# Side-chain swaps in a minibinder against a TIGR01244 family phosphatase

The target is a TIGR01244 family phosphatase from Alphaproteobacteria.

Target sequence: MSADTARLPAALRQVANGIFVSGQVLPEHVAALAEAGYTTIICNRPDHEAPGQPTAAEIEAEAGKQGIAFYFVPVGQAGITRDMVDTMQKALSEADGLVLAYCRSGARSAHMCTFARP

Starting binder: MSRKEKRRALNRAFESLLRKLNSVIKEESDVRDSGMDDGDKRAILDVLWAIATELIAGQRKIQAALQ

Predicted structure:
């Protein structure tokens, strides 16, 4: 594969103190996220949104190898629900290091993180 | 207004804000997937993001009032 594959996810940006969002996380990104100080990954992307998309379970397995906490809070076409907001609040409150939340572009994750943040 | 009435009104406001945020998210997705040029997309997404920011500010006020 191309040597130009970034070691961190695309569109990575900070949305609050210690809280970052990005586009799709690939399995090969997870070790670099651990090295950078991320202790929590939140997947806001439903499985099977696009061909070739890694599943949440594949990313969870890689996060487990690194000791990174993983949350699956998918935001699909029905949008964000109160239960999802509650789950996000719990995940953000329990984090003890940097948080990365991801979806396709990072936009859903940014809205979710900022809406759920206390 | 009773405590129960205040809580019900704030919960309705929360659900209203969430519906509006979901509309913004859908429109952001439609803009990203459209055929318009990147400059136009960025301009429209900037407006939608500003709207989402105000909805989030309202949510913080609701959380404070519910405590």
């Amino acid at each position: 594969m191309s040597a130009d594959t970034a070691r961190l996810p695309a569109a990575l940006r900070q949305v609050a103190n210690g809280i970052f969002v990005s586009g799709q996380v690939l399995p090969e990104h997870v070790a670099a996220l651990a090295e950078a100080g991320y202790t929590t990954i939140i997947c806001n992307r439903p499985d099977h949104e696009a061909p070739g998309q890694p599943t949440a379970a594949e990313i969870e397995a890689e996060a487990g190898k690194q000791g990174i906490a993983f949350y699956f809070v998918p935001v699909g076409q029905a949008g964000i629900t109160r239960d999802m907001v509650d789950t996000m609040q719990k995940a953000l409150s329990e984090a003890d290091g940097l948080v990365l939340a991801y979806c396709r572009s990072g936009a859903r994750s940014a809205h979710m993180c900022t809406f759920a943040r206390p | 207004m009773s405590r129960k009435e205040k809580r019900r009104a704030l919960n309705r406001a929360f659900e209203s804000l969430l519906r509006k945020l979901n509309s913004v998210i859908k429109e952001e997705s439609d803009v990203r997937d459209s055929g318009m040029d990147d400059g136009d997309k960025r301009a429209i997404l900037d407006v939608l993001w500003a709207i989402a920011t105000e909805l989030i500010a309202g949510q913080r006020k609701i959380q404070a009032a519910l405590q």

All structures and outcomes here are computed predictions, with nothing measured in a lab.

## Step 1: L18A

Problem: What does L18A, in the binder's first helix, do to the starting design?

Solution: The variant is far less likely to bind, by the model, which cannot place it reliably. L18 rests against target I80, T81 and F115, and alanine is probably too short to fill that largely hydrophobic space. The starting design remains the template, the best design so far.

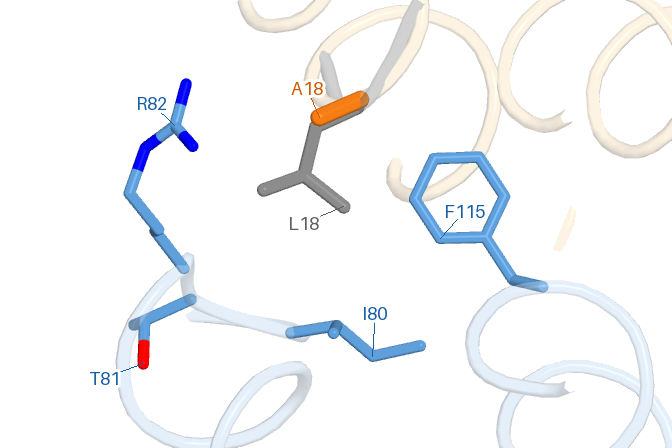
L18A laid onto the earlier pose near target I80, T81 and F115, with the old side chain gray, the new one orange and target residues blue. Here and below, any dashes link polar atoms that lie close in one sampled model; the text follows the consensus of the predictions, so the two can differ.

## Step 2: R8K+I25M+T53N

Problem: How does R8K+I25M+T53N compare with the template?

Solution: It comes out ahead in the prediction and becomes the template. On the first helix, M25 keeps isoleucine's contacts with target I80 and H111 and also reaches target R108. Binder positions 8 and 53 make no lasting contact, so methionine's reach is a plausible cause, though it is not tested alone.

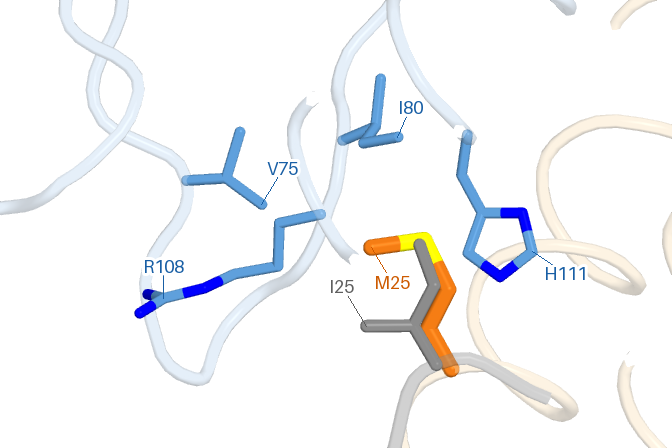
I25M beside target I80, R108 and H111.

## Step 3: Q63M

Problem: What follows from Q63M, near the end of the second helix?

Solution: The swap is predicted to be very damaging and is dropped. Q63 only grazes target Q89 and P118, and M63 grazes Q89. The cost may lie elsewhere: binder F14 leaves target V85, while binder L17 loses its packing and Q59 its hydrogen bond with target F115.

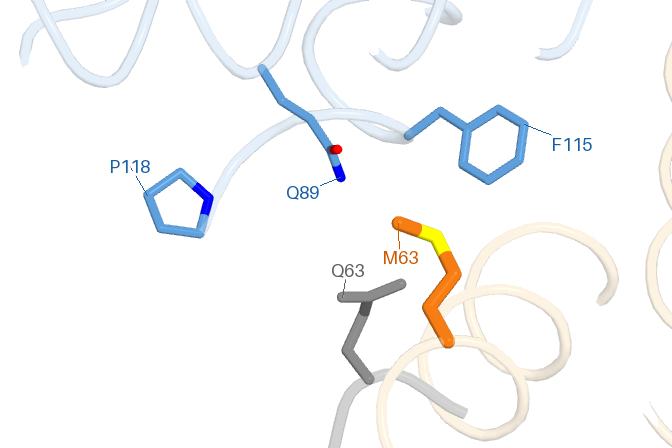
Q63M near target Q89, F115 and P118.

## Step 4: E15L+L17S+E28D+R60F

Problem: How does the binder fare with E15L+L17S+E28D+R60F?

Solution: It scores far below the template, with no reliable placement. In the template, E15 forms a salt bridge with target R82, E28 hydrogen-bonds to target H111, and L17 and R60 lean on target F115 and P118, respectively. Disturbing any of these could contribute.

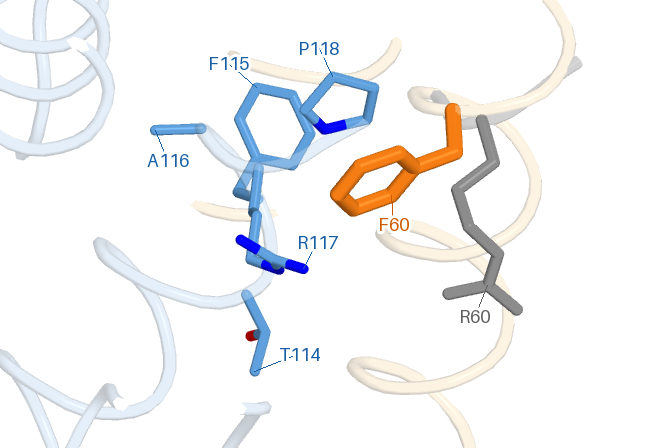
R60F overlaid on the earlier pose near target F115, R117 and P118.

## Step 5: F14R+E15M+N22F+D33I

Problem: What happens with F14R+E15M+N22F+D33I, all on the first helix?

Solution: This is expected to be a much weaker binder, and its position is uncertain. F14R puts a positive charge where a ring lay against target R82, V85 and F115. E15M removes the salt bridge to target R82, and N22F the hydrogen bond to target I80's backbone. D33 only brushes target R104. No swap can be singled out.

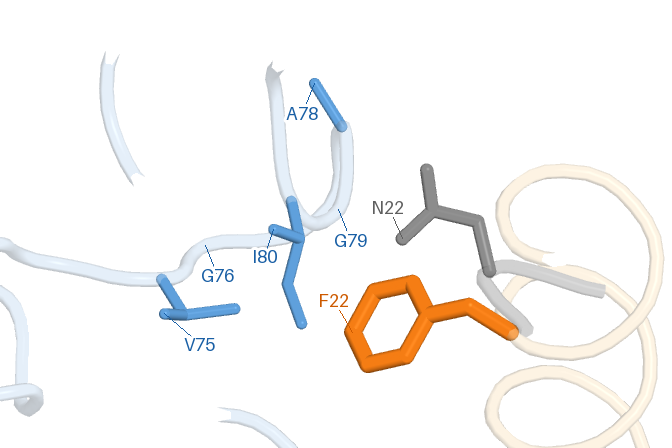
N22F overlaid on the earlier pose near target G79 and I80.

## Step 6: K20E+M25T+R32P+Q59N

Problem: Where does K20E+M25T+R32P+Q59N land?

Solution: It falls far behind in the prediction, without a dependable pose. Threonine probably cannot span target I80, R108 and H111 as M25 does, and N59 may be too short for Q59's hydrogen bond to target F115's backbone. Proline may also distort the first helix. K20 has no regular partner.

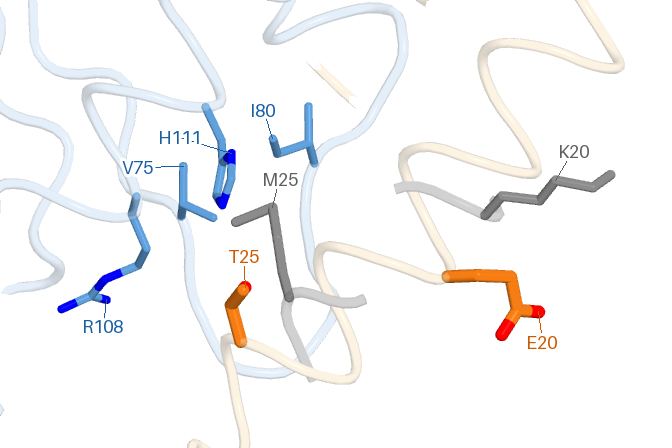
M25T and K20E overlaid on the earlier pose, with target I80, R108 and H111.

## Step 7: E28N+R32K+A52E+L55P

Problem: What is the effect of E28N+R32K+A52E+L55P?

Solution: By the model, binding becomes far less likely. The binder shifts, position 28 loses its hydrogen bond to target H111, and binder M25 and W49 lose packing. The other swapped residues had only glancing contacts, but proline in the middle of the second helix may disrupt its shape.

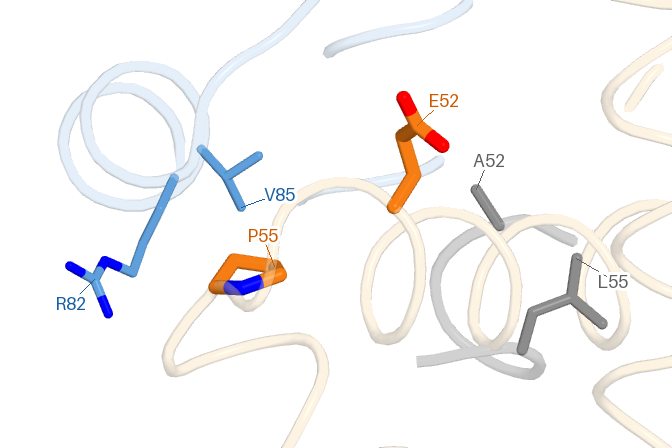
A52E and L55P, with the old binder laid onto the new pose, near target R82 and V85.

## Step 8: V47I

Problem: What does V47I do in the second helix?

Solution: It is predicted to be tolerated, scoring about level with the template, and is not kept. Neither side chain holds a target contact, which may be why an extra carbon matters little.

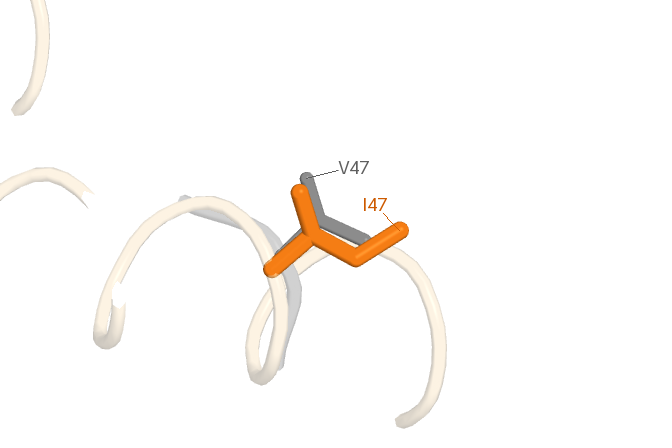
V47I, with no target residue close enough to draw.

## Step 9: S29E+W49D+G58M+Q63M

Problem: How does S29E+W49D+G58M+Q63M fare?

Solution: It is expected to be a stronger binder and becomes the template. E29 gains a salt bridge to target R104, M63 and binder R60 settle against target F115, and binder I56 reaches target H111. M58 has no steady partner. D49 gives up tryptophan's packing against target A110 and H111, and binder E15 loses its salt bridge. Q63M was damaging alone, so its effect apparently depends on the accompanying swaps.

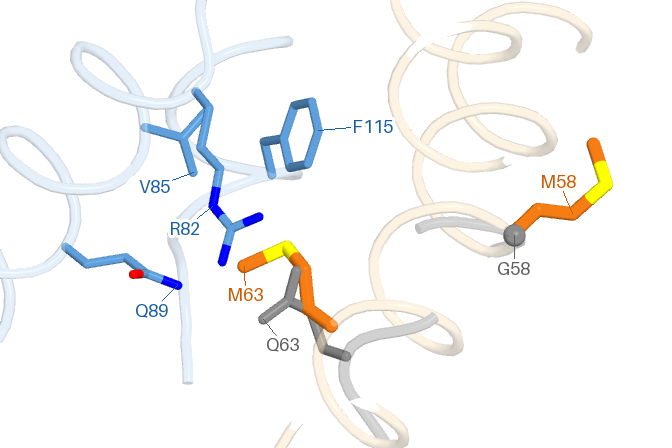
Q63M and G58M, with the old binder laid onto the new pose, near target R82, V85 and F115.

## Step 10: L18I

Problem: What comes of L18I, which exchanges leucine for its isomer?

Solution: The variant scores far below the template. I18 still meets target I80 and F115 but trades target T81 for R82. Binder I56 loses target H111, and binder R60 loses its hold on target F115. Branching nearer the backbone may alter how both helices sit.

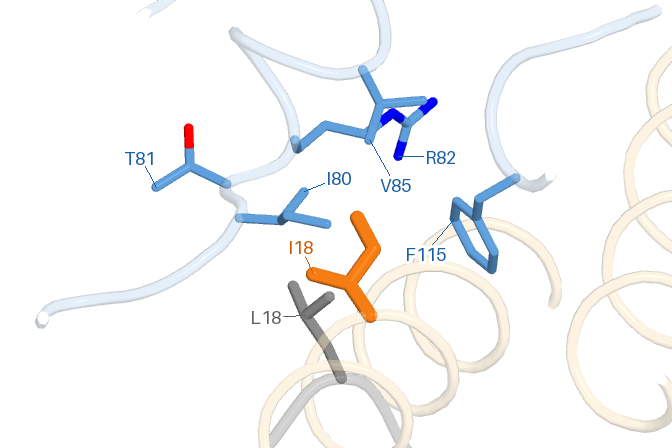
L18I among target I80, T81, R82 and F115.

## Step 11: F14I+N22S+M25Y+R32Y

Problem: How does the template respond to F14I+N22S+M25Y+R32Y?

Solution: The set is predicted to be highly damaging, leaving no trustworthy pose. It removes the ring lying against target R82 and F115 and shortens the side chain bonded to target I80. Tyrosine may also fit poorly in M25's place. Removing R32's charge near target R104 evidently does not compensate.

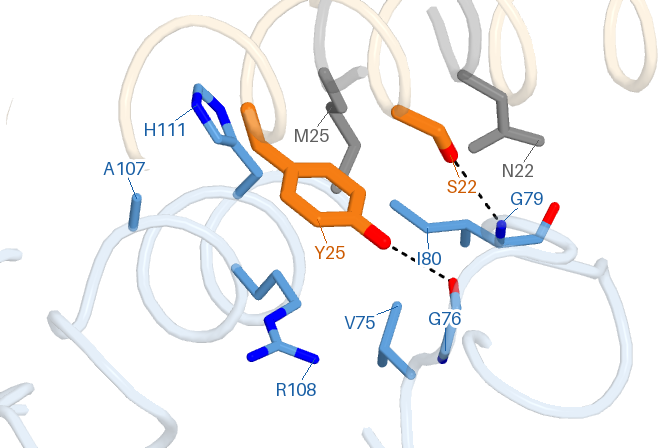
M25Y and N22S with target G79, I80, R108 and H111.

## Step 12: Q59L

Problem: What does Q59L change on the second helix?

Solution: It is predicted to be advantageous and joins the template. Q59 by now lies against target F115 without its earlier hydrogen bond, so nonpolar leucine probably suits the ring better. L59 keeps that contact, and binder M63 gains one with target V85.

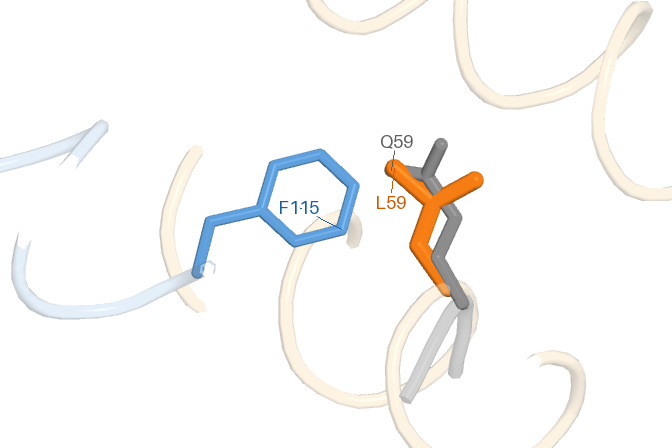
Q59L beside target F115.

## Step 13: M63I

Problem: How does M63I compare?

Solution: It comes out about even in the prediction, and M63 stays. Isoleucine keeps target R82 and F115 but loses V85, suggesting that either hydrophobic side chain serves here.

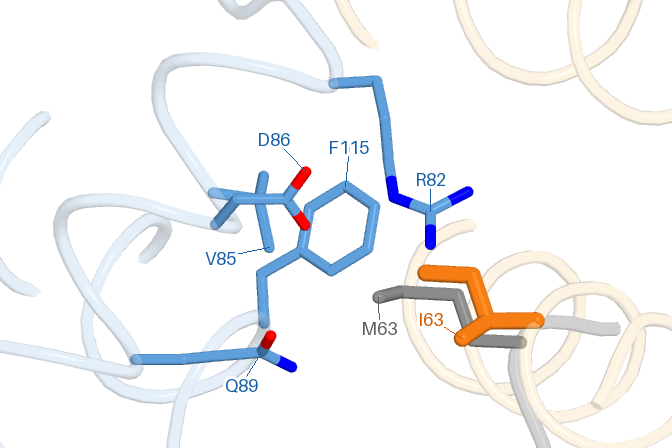
M63I near target R82, V85 and F115.

## Step 14: F14W+N22Y+M63N

Problem: What results from F14W+N22Y+M63N?

Solution: A much weaker binder is expected. W14 keeps phenylalanine's partners. Y22 spreads over target V75, G76, G79 and I80, moving its backbone hydrogen bond from I80 to G76. N63 exchanges hydrophobic packing for a hydrogen bond to target R82. The new contacts apparently do not replace the old.

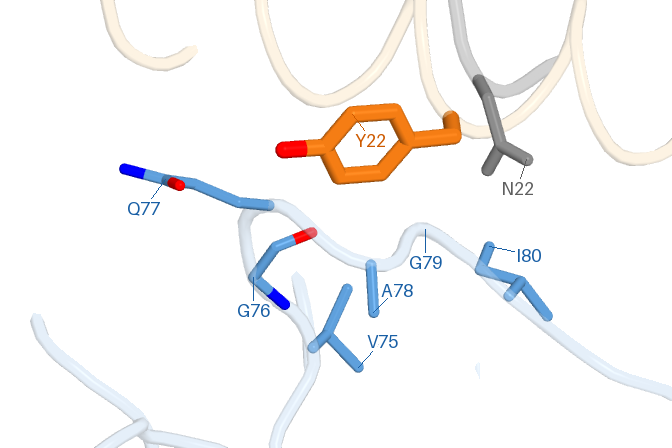
N22Y with target V75, G76, G79 and I80.

## Step 15: I56E

Problem: What does I56E do midway along the second helix?

Solution: It puts the design far behind in the prediction. I56 nestles against target H111, T114 and F115. Glutamate gains a hydrogen bond to H111 but loses F115, and binder E28 stops packing against H111. Partly burying a charge probably costs more than the bond returns.

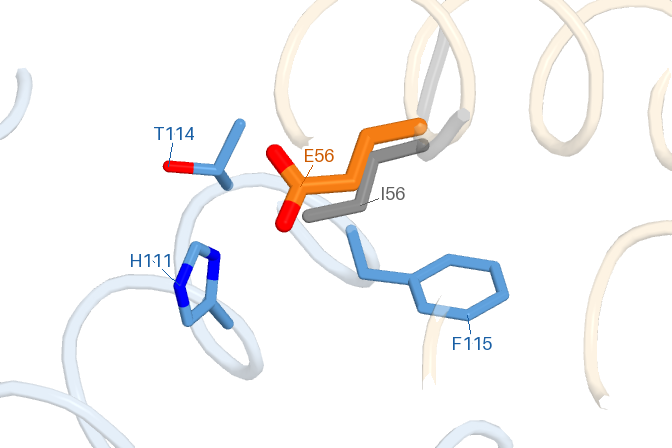
I56E beside target H111, T114 and F115.

## Step 16: F14W+L21V+N22F

Problem: Where does F14W+L21V+N22F leave the binder?

Solution: It is far less likely to bind, by the model. W14 loses target R82, and the shorter V21 no longer reaches target F115. F22 lies broadly along the target from V75 to I80, but its ring cannot make asparagine's hydrogen bond. Each loss may play a part.

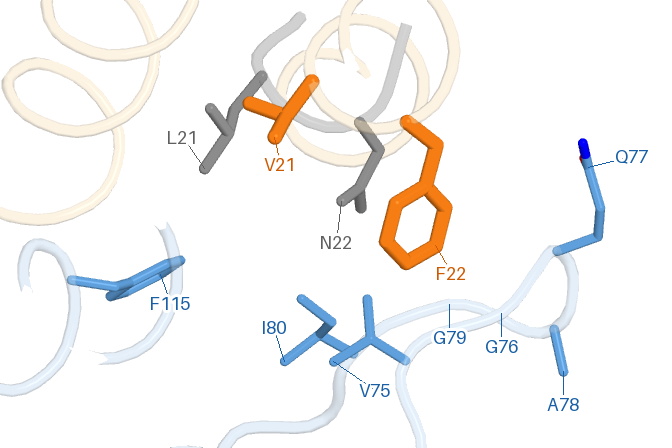
N22F and L21V with target V75, G79, I80 and F115.

## Step 17: N22K+E29S+D49E+L59M

Problem: How does N22K+E29S+D49E+L59M turn out?

Solution: It scores below the template. K22 touches target A78 instead of bonding to target I80, and S29 drops the salt bridge to target R104. Binder positions 49 and 59 keep similar contacts, so the lost polar interactions are the likelier explanation.

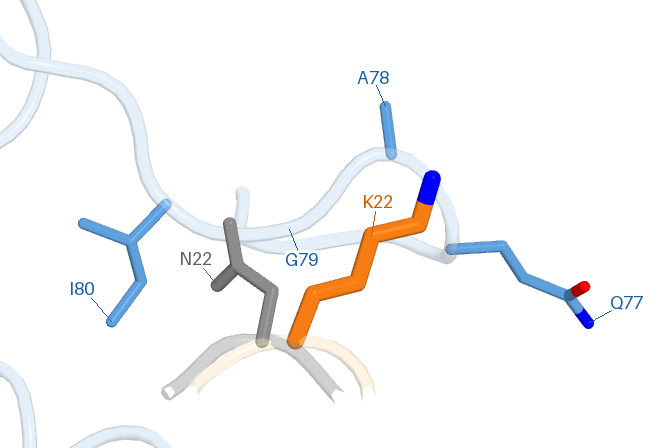
N22K near target A78, G79 and I80.

## Step 18: D49N+L59F+R60M

Problem: What does D49N+L59F+R60M do to the second helix's fit?

Solution: It is predicted to be severely damaging. R60 hydrogen-bonds to the backbone of target T114, F115 and R117, whereas methionine has no side-chain donor and merely skims that region. N49 and F59 keep their predecessors' contacts, making R60M the main suspect, although binder M63 also loses target F115.

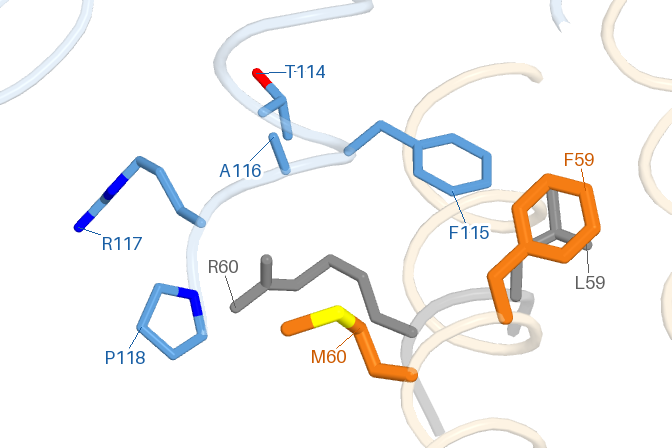
R60M and L59F with target T114, F115 and R117.

## Step 19: I56M

Problem: What is the effect of I56M?

Solution: The variant is expected to be a weaker binder. Methionine meets the same target residues, H111, T114 and F115, so the contacts do not explain the decline.

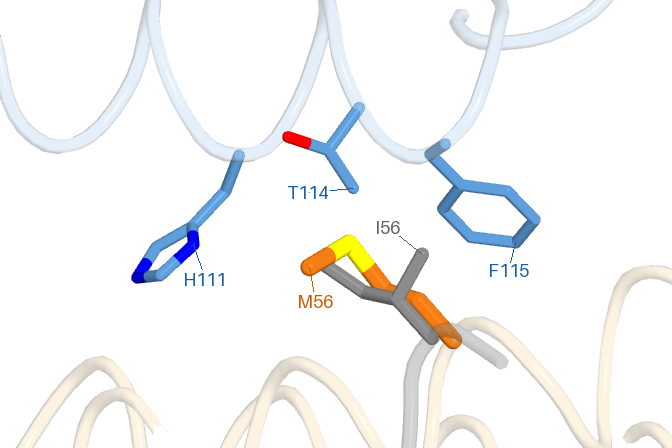
I56M beside target H111, T114 and F115.

## The resulting design and what the target favors

The best design is the template from step 12, carrying R8K+I25M+S29E+W49D+T53N+G58M+Q59L+Q63M. It comes out far ahead of the start in the prediction, with a confidently modelled interface.

Final binder: MSRKEKRKALNRAFESLLRKLNSVMKEEEDVRDSGMDDGDKRAILDVLDAIANELIAMLRKIMAALQ

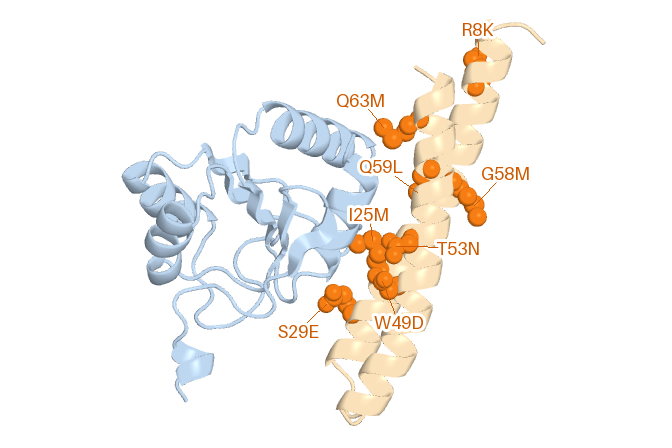
The final complex, with the target pale blue, the binder pale orange and side chains that differ from the start as orange spheres.

The predictions favor hydrophobic cover over target I80, H111 and F115, supplied by binder F14, L18, L21 and M25 on the first helix and I56, L59 and M63 on the second. Single swaps support leucine at 18 and 59 and isoleucine at 56. Position 63 accepts methionine or isoleucine in the final setting.

Around this core, they favor binder N22 and R60 hydrogen-bonding to the target backbone, E28 bonding to target H111, and acidic E29 and D33 pairing with target R104. These preferences are less certain, since those positions change only in combinations.

The predictions argue against shrinking or reshaping binder L18 and against a charge at 56. More tentatively, they disfavor proline within the helices and trading N22's hydrogen bond for a bulky ring.